# Reading a minibinder interface, one substitution at a time

The target was a ubiquinone-binding protein from Gammaproteobacteria.

Target sequence: MRNIRQTALVPFSAESVFEVVNDIDSYPCFLPWCSGSMVLSRSSTEIVARLDISAAGIKQSFTTINRVVPFERIELSLLRGPFTKLDGCWKFTTISNLGCKVELALSFDLGTSFLETPLSRMFDKSAEKLVDAFCARVEQQNS

Starting minibinder sequence: SPAMWYLTVTLRGDEDTEEGERRELLEAMAKMRALMVANAGNARISSQLRRLLAYVQDDYRRRFQ

The two are predicted to dock like this:
């Protein structure tokens, strides 16, 4: 089992960062591990989405259910996929008129058939850089 | 294009949350000081970084001093 916690301080509003994280349809545009995405259902407080991942010729899909507190928090859980466990929490905290603190806590466990695979290693490395990737996207969209 | 600043700190596993948070703030302050040096020629970025550094320093003082 892996547990990752990342924190970023960025000169963008909590709303701007939240909106990028919550825009799952755009993930293939800027997440190198993500080859596709599809929002399966959406309400004001809940999003179910499928994400497609590929690395080194290996392709997998997983489905998450995200519980959303607008502009404050996104809690994600595994609904379907090859992971034994996938849970995460995004938090967005405004820093006065300066920007935002972005926090990600992510816990995951890849199934035994994926341990020590190129896909598993790629996912580990990508998970450690996940907040960086989203912050770079926010920068891109606010240039 | 304007120089962009942000910083990330990654913790792995279940570390002591209080000690992990303390280390995070110290690393953030060190990175902001480095970014201020790197962006000394950009008054807007330097001003933003200075204000953010003050925020983080105050947060550290309240929580750990």
């Amino acid at each position: 089992m892996r547990n990752i916690r990342q924190t970023a301080l960025v000169p963008f509003s909590a709303e701007s960062v939240f909106e990028v994280v919550n825009d799952i349809d755009s993930y293939p545009c800027f997440l190198p591990w993500c080859s596709g995405s599809m929002v399966l259902s959406r309400s004001s407080t809940e999003i179910v989405a499928r994400l497609d991942i590929s690395a080194a010729g290996i392709k997998q899909s997983f489905t998450t259910i995200n519980r959303v507190v607008p502009f404050e928090r996104i809690e994600l859980s595994l609904l379907r996929g090859p992971f034994t466990k996938l849970d995460g929490c995004w938090k967005f905290t405004t820093i006065s008129n300066l920007g935002c603190k972005v926090e990600l806590a992510l816990s995951f466990d890849l199934g035994t058939s994926f341990l020590e695979t190129p896909l598993s290693r790629m996912f580990d490395k990508s998970a450690e850089k996940l907040v960086d990737a989203f912050c770079a996207r926010v920068e891109q969209q606010n240039s | 294009s304007p120089a962009m600043w942000y910083l990330t700190v990654t913790l792995r596993g279940d570390e002591d949350t209080e000690e992990g948070e303390r280390r995070e703030l110290l690393e953030a302050m060190a990175k902001m000081r480095a970014l201020m040096v790197a962006n000394a020629g950009n008054a807007r970025i330097s001003s933003q970084l200075r204000r953010l550094l003050a925020y983080v320093q105050d947060d550290y003082r309240r929580r750990f001093q």

Every structure and binding outcome here was a prediction from modelling, and none was measured.

## The binder's strand and the loop after it

The first trial assessed the p.Asp14Arg variant, whose predicted binding was on par with that of the starting design. Binder position 14 lay in the loop after the strand, and neither aspartate nor arginine kept a lasting contact with the target there. Elsewhere, binder Leu7 lost its packing against target Leu9. The charge reversal probably mattered little because neither side chain had a partner. The starting design remained the parent, meaning the best design so far, on which the next trial was built.

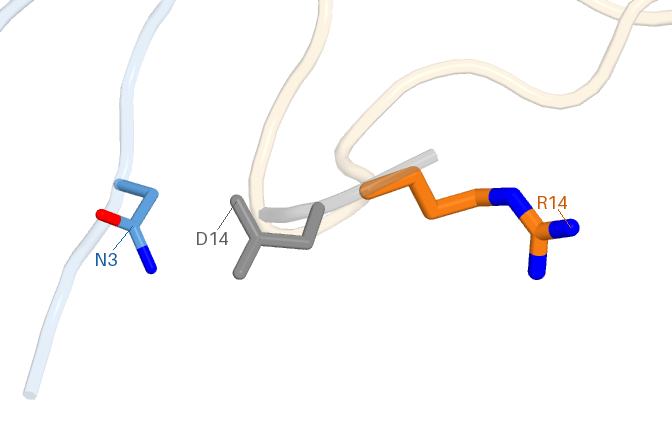
The p.Asp14Arg site, with the old side chain in gray, the new one in orange and target Asn3 in blue. Each close-up shows one of several predicted models, with close polar atoms joined by dashes; the text counts only contacts that most of the models share.

In the second trial, p.Leu7Val made the binder bind better in the model. Binder Leu7, in the strand, had formed a backbone hydrogen bond with target Leu9 and also packed against it. Valine kept the hydrogen bond without the packing, so the contacts alone did not explain the gain. Valine branches at its beta carbon and favors extended backbones, which may have steadied the pairing between binder and target strands. This variant became the parent.

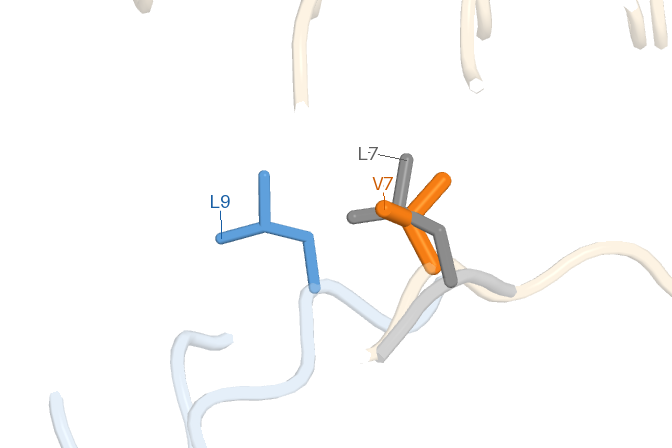
The p.Leu7Val substitution beside target Leu9.

Applied to this new parent, p.Asp16Met was predicted to be neutral for binding. In the binder's loop, Asp16 had formed a salt bridge with target Arg5, whereas methionine lay against target Asn3, Ile4 and Arg5. A charge pair was thus exchanged for broader packing, apparently at about equal value. The parent kept Asp16.

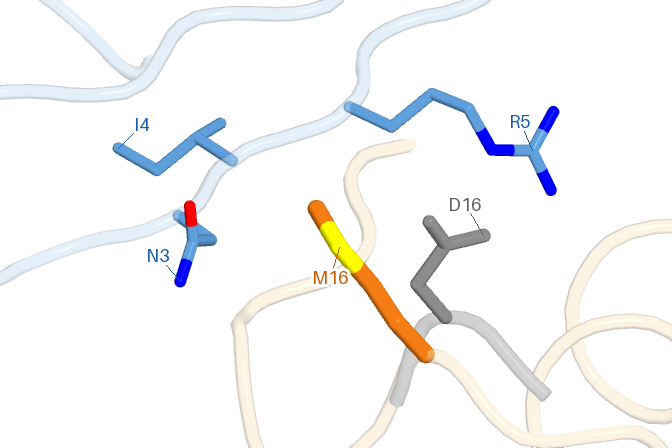
The p.Asp16Met substitution with target Asn3, Ile4 and Arg5.

## The second helix and the loops flanking the strand

According to the model, p.Arg51Trp probably lowered affinity for the target. Arg51, in the binder's second helix, had rested against target Leu98, and tryptophan did the same without finding another partner. The contacts gave no clear reason for the loss, though a broad, rigid ring may have fitted less comfortably than a flexible polar chain. The substitution was dropped.

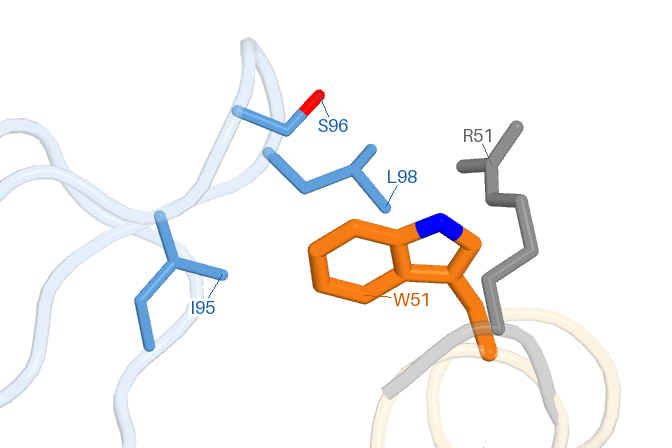
The p.Arg51Trp substitution near target Ile95, Ser96 and Leu98.

The next substitution, p.Tyr6Arg, appeared beneficial to predicted binding. Binder Tyr6, in the loop before the strand, had touched target Val10 and Cys135. Arginine preserved those contacts and added salt bridges to Asp132 and Glu139 on a target helix, while binder Leu52 gained contact with target Leu98. Arginine has a hydrocarbon stem and a positively charged tip, a combination that plausibly suited a nonpolar patch bordered by acidic residues. Arg6 was carried forward along with Val7.

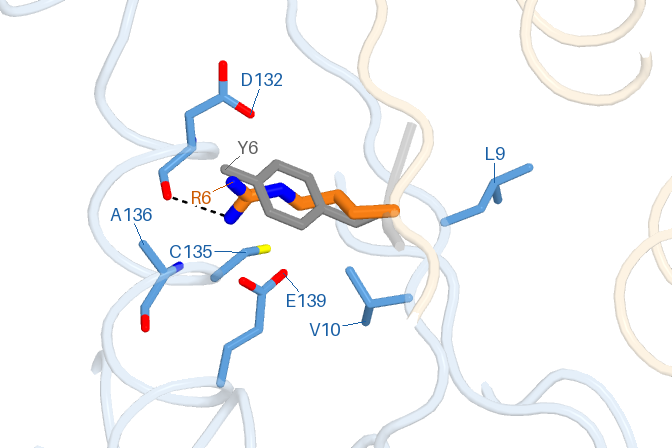
The p.Tyr6Arg substitution among target Val10, Asp132, Cys135 and Glu139.

The modelled complex with the p.Gly13Glu variant held together about as tightly as the parent's. Binder Gly13, just past the strand, had made a backbone hydrogen bond with target Asn3. Glutamate lost that bond but leaned against the same residue, and the two effects may have cancelled. Gly13 stayed.

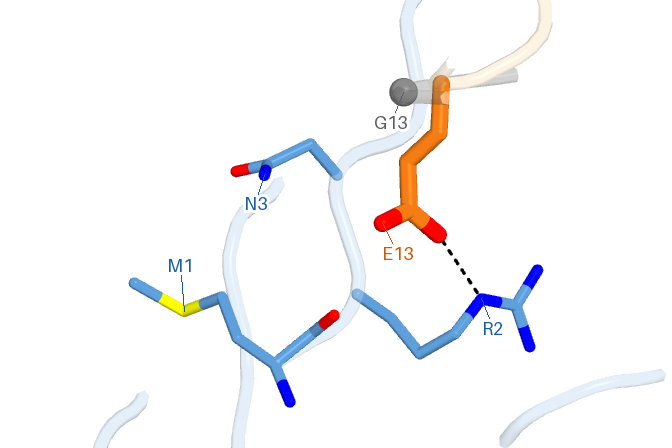
The p.Gly13Glu substitution beside target Met1, Arg2 and Asn3.

The p.Arg6Glu variant was assessed next, and its predicted binding was far weaker than the parent's. Glutamate in this binder loop still touched target Val10, but it lost the contact with Cys135 and the salt bridges to Asp132 and Glu139. It also placed a negative charge close to target Asp132, so attraction had probably turned into repulsion. A new salt bridge between binder Arg12 and target Asp124 did not make up the difference, and the parent kept Arg6.

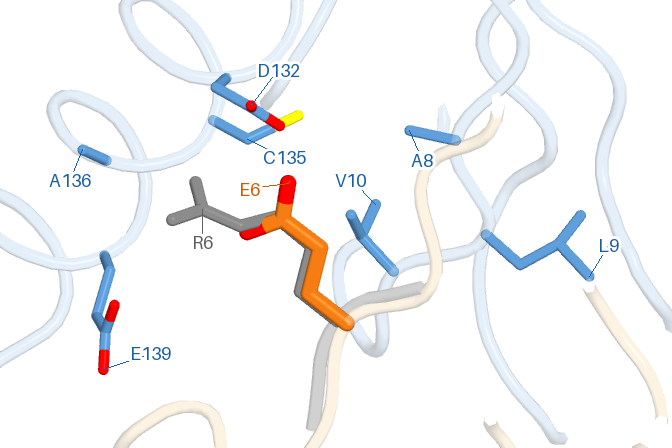
The p.Arg6Glu substitution with target Val10, Asp132, Cys135 and Glu139.

## The first helix and the paired strands

With p.Glu24Trp, the binder was predicted to bind much as before. Glu24, in the binder's first helix, had made a salt bridge to target Arg5 and a hydrogen bond to target Thr7. Tryptophan instead lay across target Thr7, Leu9 and Lys101. Packing against target Gln6 passed from binder Thr10 to binder Thr8, and binder Leu52 picked up target Ile95. The added surface contact seemed only to repay the lost polar interactions, and the parent was unchanged.

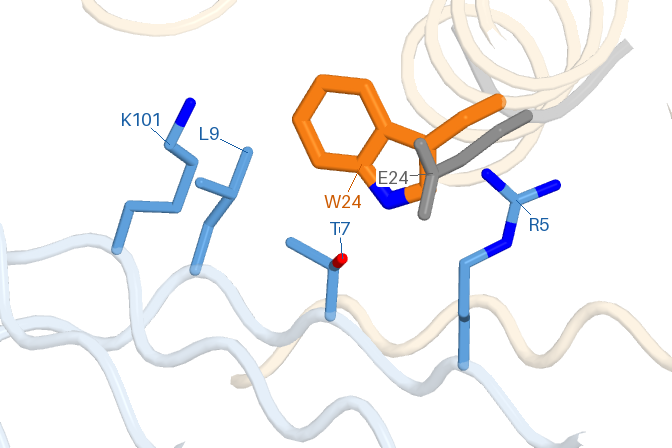
The p.Glu24Trp substitution near target Arg5, Thr7, Leu9 and Lys101.

Introduced into the strand, p.Val7Arg was predicted to be severely detrimental to binding. Binder Val7 had been hydrogen-bonded through its backbone to target Leu9, but the arginine variant could not be placed reliably on the target, so its contacts were unknown. Since leucine and valine had both supported the pairing, a reasonable inference was that a long, charged side chain did not belong in this nonpolar setting. Val7 was retained.

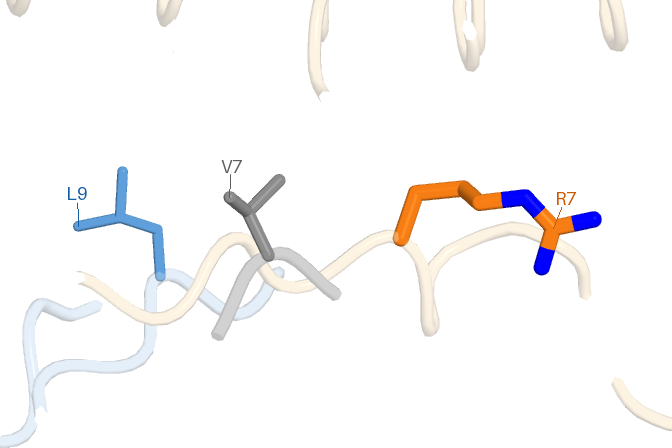
The p.Val7Arg variant laid onto the parent's pose, beside target Leu9.

The model indicated that p.Thr10Trp probably reduced affinity. Thr10, in the binder's strand, had both touched target Gln6 and hydrogen-bonded to it. Tryptophan kept the packing and reached target Glu128, but gave up the hydrogen bond. Binder Arg12 also lost its salt bridge to Glu128, and binder Met4 lost contact with target Glu139. The large ring may have crowded the neighboring charge pair, illustrating how a substitution can carry costs beyond its own position. It was not kept.

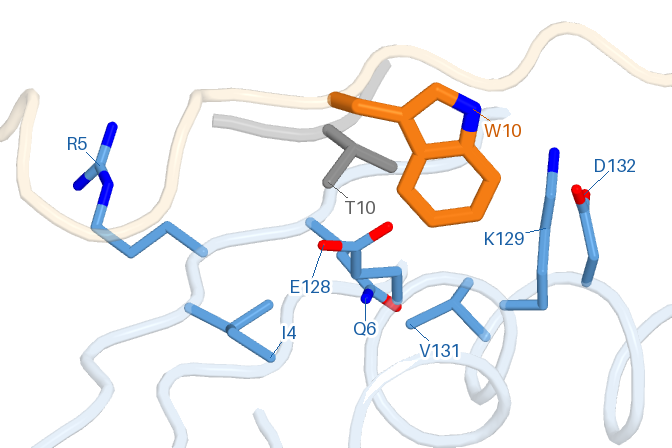
The p.Thr10Trp substitution with nearby target residues, including Gln6, Glu128 and Asp132.

In the following trial, p.Met32Ile appeared to benefit computed binding. Methionine and isoleucine at this position in the binder's first helix each only grazed target Leu9, so direct contact did not account for the gain. The differences lay elsewhere: binder Val7 now packed against target Leu9, and binder Gln48 against target Leu98. The shorter, branched isoleucine may have adjusted how the binder's helices and strand sat together. Ile32 joined Arg6 and Val7 in the parent.

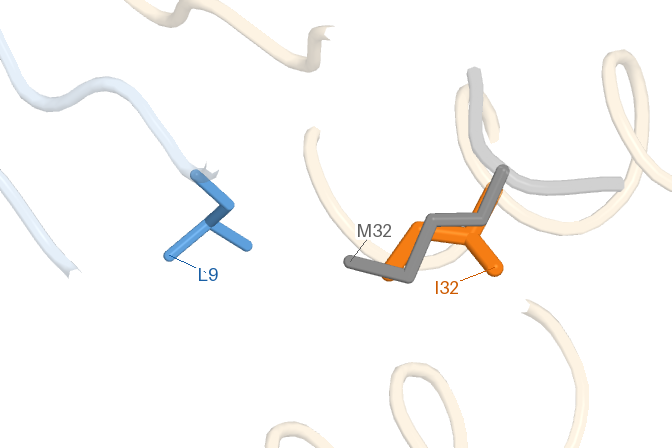
The p.Met32Ile substitution near target Leu9.

## The loop before the strand

The p.Met4Ala variant was predicted to hold the target about as tightly as the parent did. Binder Met4 had rested on target Phe12 and Glu139, while the much shorter alanine made no persistent contact. Binder Thr10 gained a hydrogen bond to target Gln6. Either the methionine contacts were worth little or that bond offset their loss, and the trial could not separate these readings. Met4 stayed.

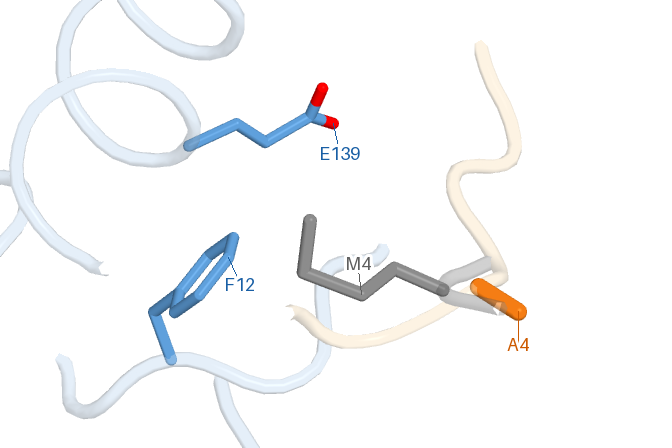
The p.Met4Ala substitution with target Phe12 and Glu139.

For the p.Arg6Tyr variant, which restored the starting residue, predicted binding was weaker than the parent's. Tyrosine touched target Val10 but lacked arginine's contact with Cys135 and its salt bridges to Asp132 and Glu139. Binder Thr8 also stopped packing against target Asp132. Taken together, the trials at binder position 6 suggested a preference set by charge: positive arginine did best, neutral tyrosine worse and negative glutamate far worse. Arg6 remained.

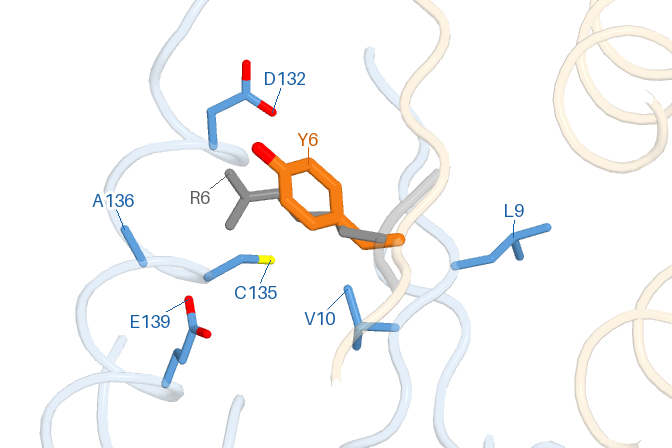
The p.Arg6Tyr substitution among target Val10, Asp132, Cys135 and Glu139.

## The helices and the far end of the strand

In the model, p.Asp16Gly left binding essentially unchanged. Glycine removed the salt bridge from this binder loop to target Arg5 and supplied no stable contact in its place. That bridge therefore seemed to contribute little, as often happens when charged groups can interact with water nearly as well as with each other. The parent again kept Asp16.

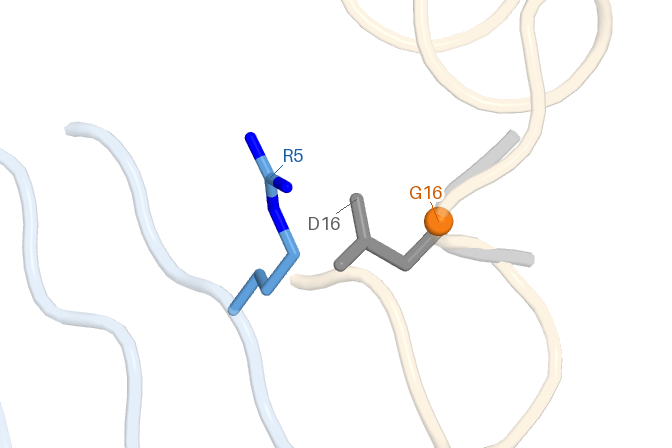
The p.Asp16Gly substitution beside target Arg5.

Placed in the second helix, p.Arg51Gln was predicted to be neutral for binding. In this parent, binder Arg51 touched target Leu98 and donated a hydrogen bond to the backbone of target Asn97. Glutamine kept only the Leu98 contact, and binder Arg63 came close to the similarly charged target Lys101. Set beside the tryptophan result, this suggested that position 51 could do without a positive charge if its side chain stayed slim and flexible. Glutamine was not adopted.

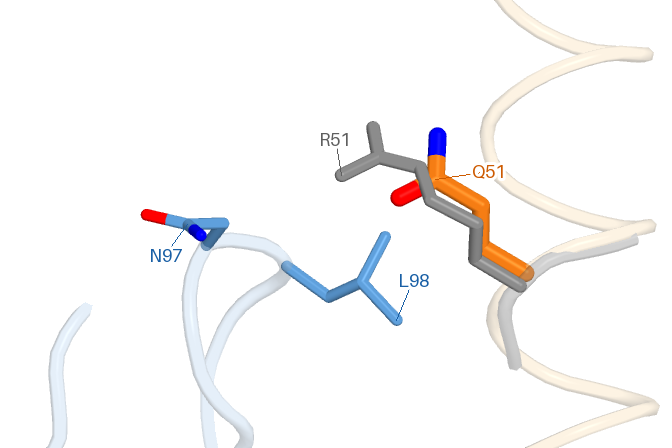
The p.Arg51Gln substitution with target Asn97 and Leu98.

By the model's estimate, p.Ile32Tyr probably lowered affinity by a wide margin. Ile32, in the binder's first helix, had only brushed target Leu9, yet the tyrosine variant yielded no trustworthy bound arrangement from which to read contacts. A bulky ring with a polar hydroxyl may have disrupted a space that accommodated methionine and suited isoleucine better. The parent kept Ile32.

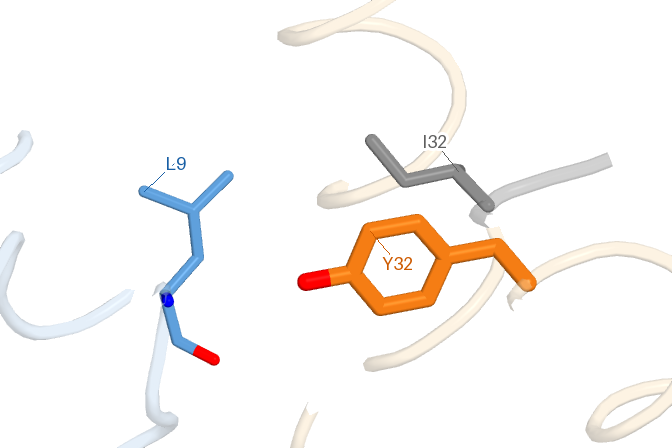
The p.Ile32Tyr substitution near target Leu9.

The substitution p.Asp16Ile appeared favorable for predicted binding. It replaced the binder loop's salt bridge to target Arg5 with packing along target Asn3, Ile4 and Arg5. Methionine had reached the same residues without a gain, so the identity of the partners was not a sufficient explanation. The less flexible isoleucine may have fitted more snugly or given up less freedom on binding, although methionine had been tested in an earlier parent. Ile16 was carried forward.

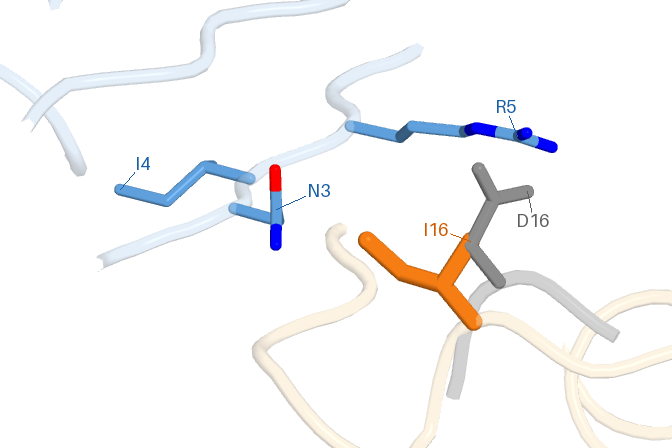
The p.Asp16Ile substitution with target Asn3, Ile4 and Arg5.

The complex with the p.Arg12Leu variant was computed to be less tight than the parent's. Arg12, at the end of the binder's strand, had lain against target Glu128 and formed a salt bridge with it, whereas leucine touched target Ile4 instead. Binder Asp14 gained a backbone hydrogen bond to target Asn3, but binder Ile16 lost contact with target Arg5. The new nonpolar contact apparently could not replace the charge pair and the lost packing, and Arg12 was retained.

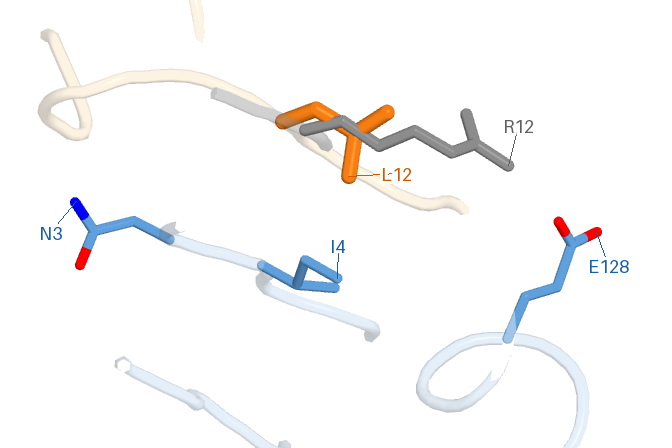
The p.Arg12Leu substitution with target Asn3, Ile4 and Glu128.

## The whole interface

The best design overall carried p.Tyr6Arg + p.Leu7Val + p.Asp16Ile + p.Met32Ile. Its predicted binding was far better than that of the starting design, and its interface was modelled with confidence.

Final sequence: SPAMWRVTVTLRGDEITEEGERRELLEAMAKIRALMVANAGNARISSQLRRLLAYVQDDYRRRFQ

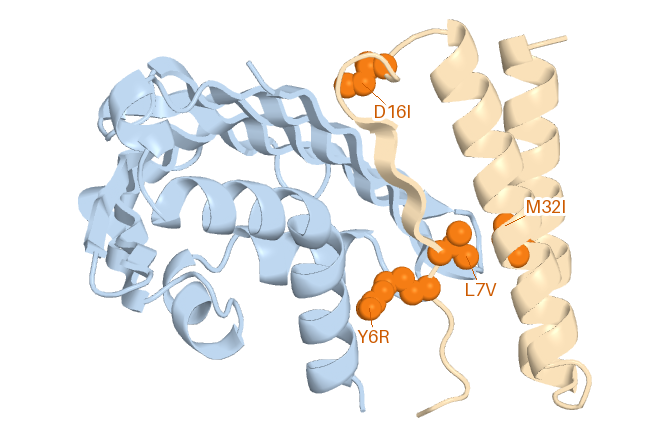
The final complex, with the target in pale blue, the binder in pale orange and the side chains that differ from the start as orange spheres.

The predictions favored a binder built around strand pairing, with the backbones of binder Val7, Val9, Leu11 and Gly13 hydrogen-bonded to target Leu9, Thr7, Arg5 and Asn3, respectively. Toward the target's acidic helix they favored long, positive side chains: binder Arg6 reached Asp132 and Glu139, and binder Arg12 reached Glu128. Small polar residues lay between them, with binder Thr8 hydrogen-bonded to target Asp132 and binder Thr10 against target Gln6.

Branched nonpolar side chains were preferred at binder positions 7 and 32, near target Leu9, and at position 16, along target Asn3 to Arg5. In the final model, target Arg5 still had a salt-bridge partner in binder Glu21. Binder Trp5, Gln48, Arg51, Leu52 and Tyr55 together covered the nonpolar surface around target Leu9, Ile95 and Leu98, although of these only position 51 was varied. The substitutions tried at binder positions 4, 13, 14 and 24 made little predicted difference.

The predictions argued most strongly against a negative charge at binder position 6, arginine at position 7 and tyrosine at position 32. They also disfavored tryptophan at positions 10 and 51, and the uncharged replacements tried for the binder's Arg6 and Arg12.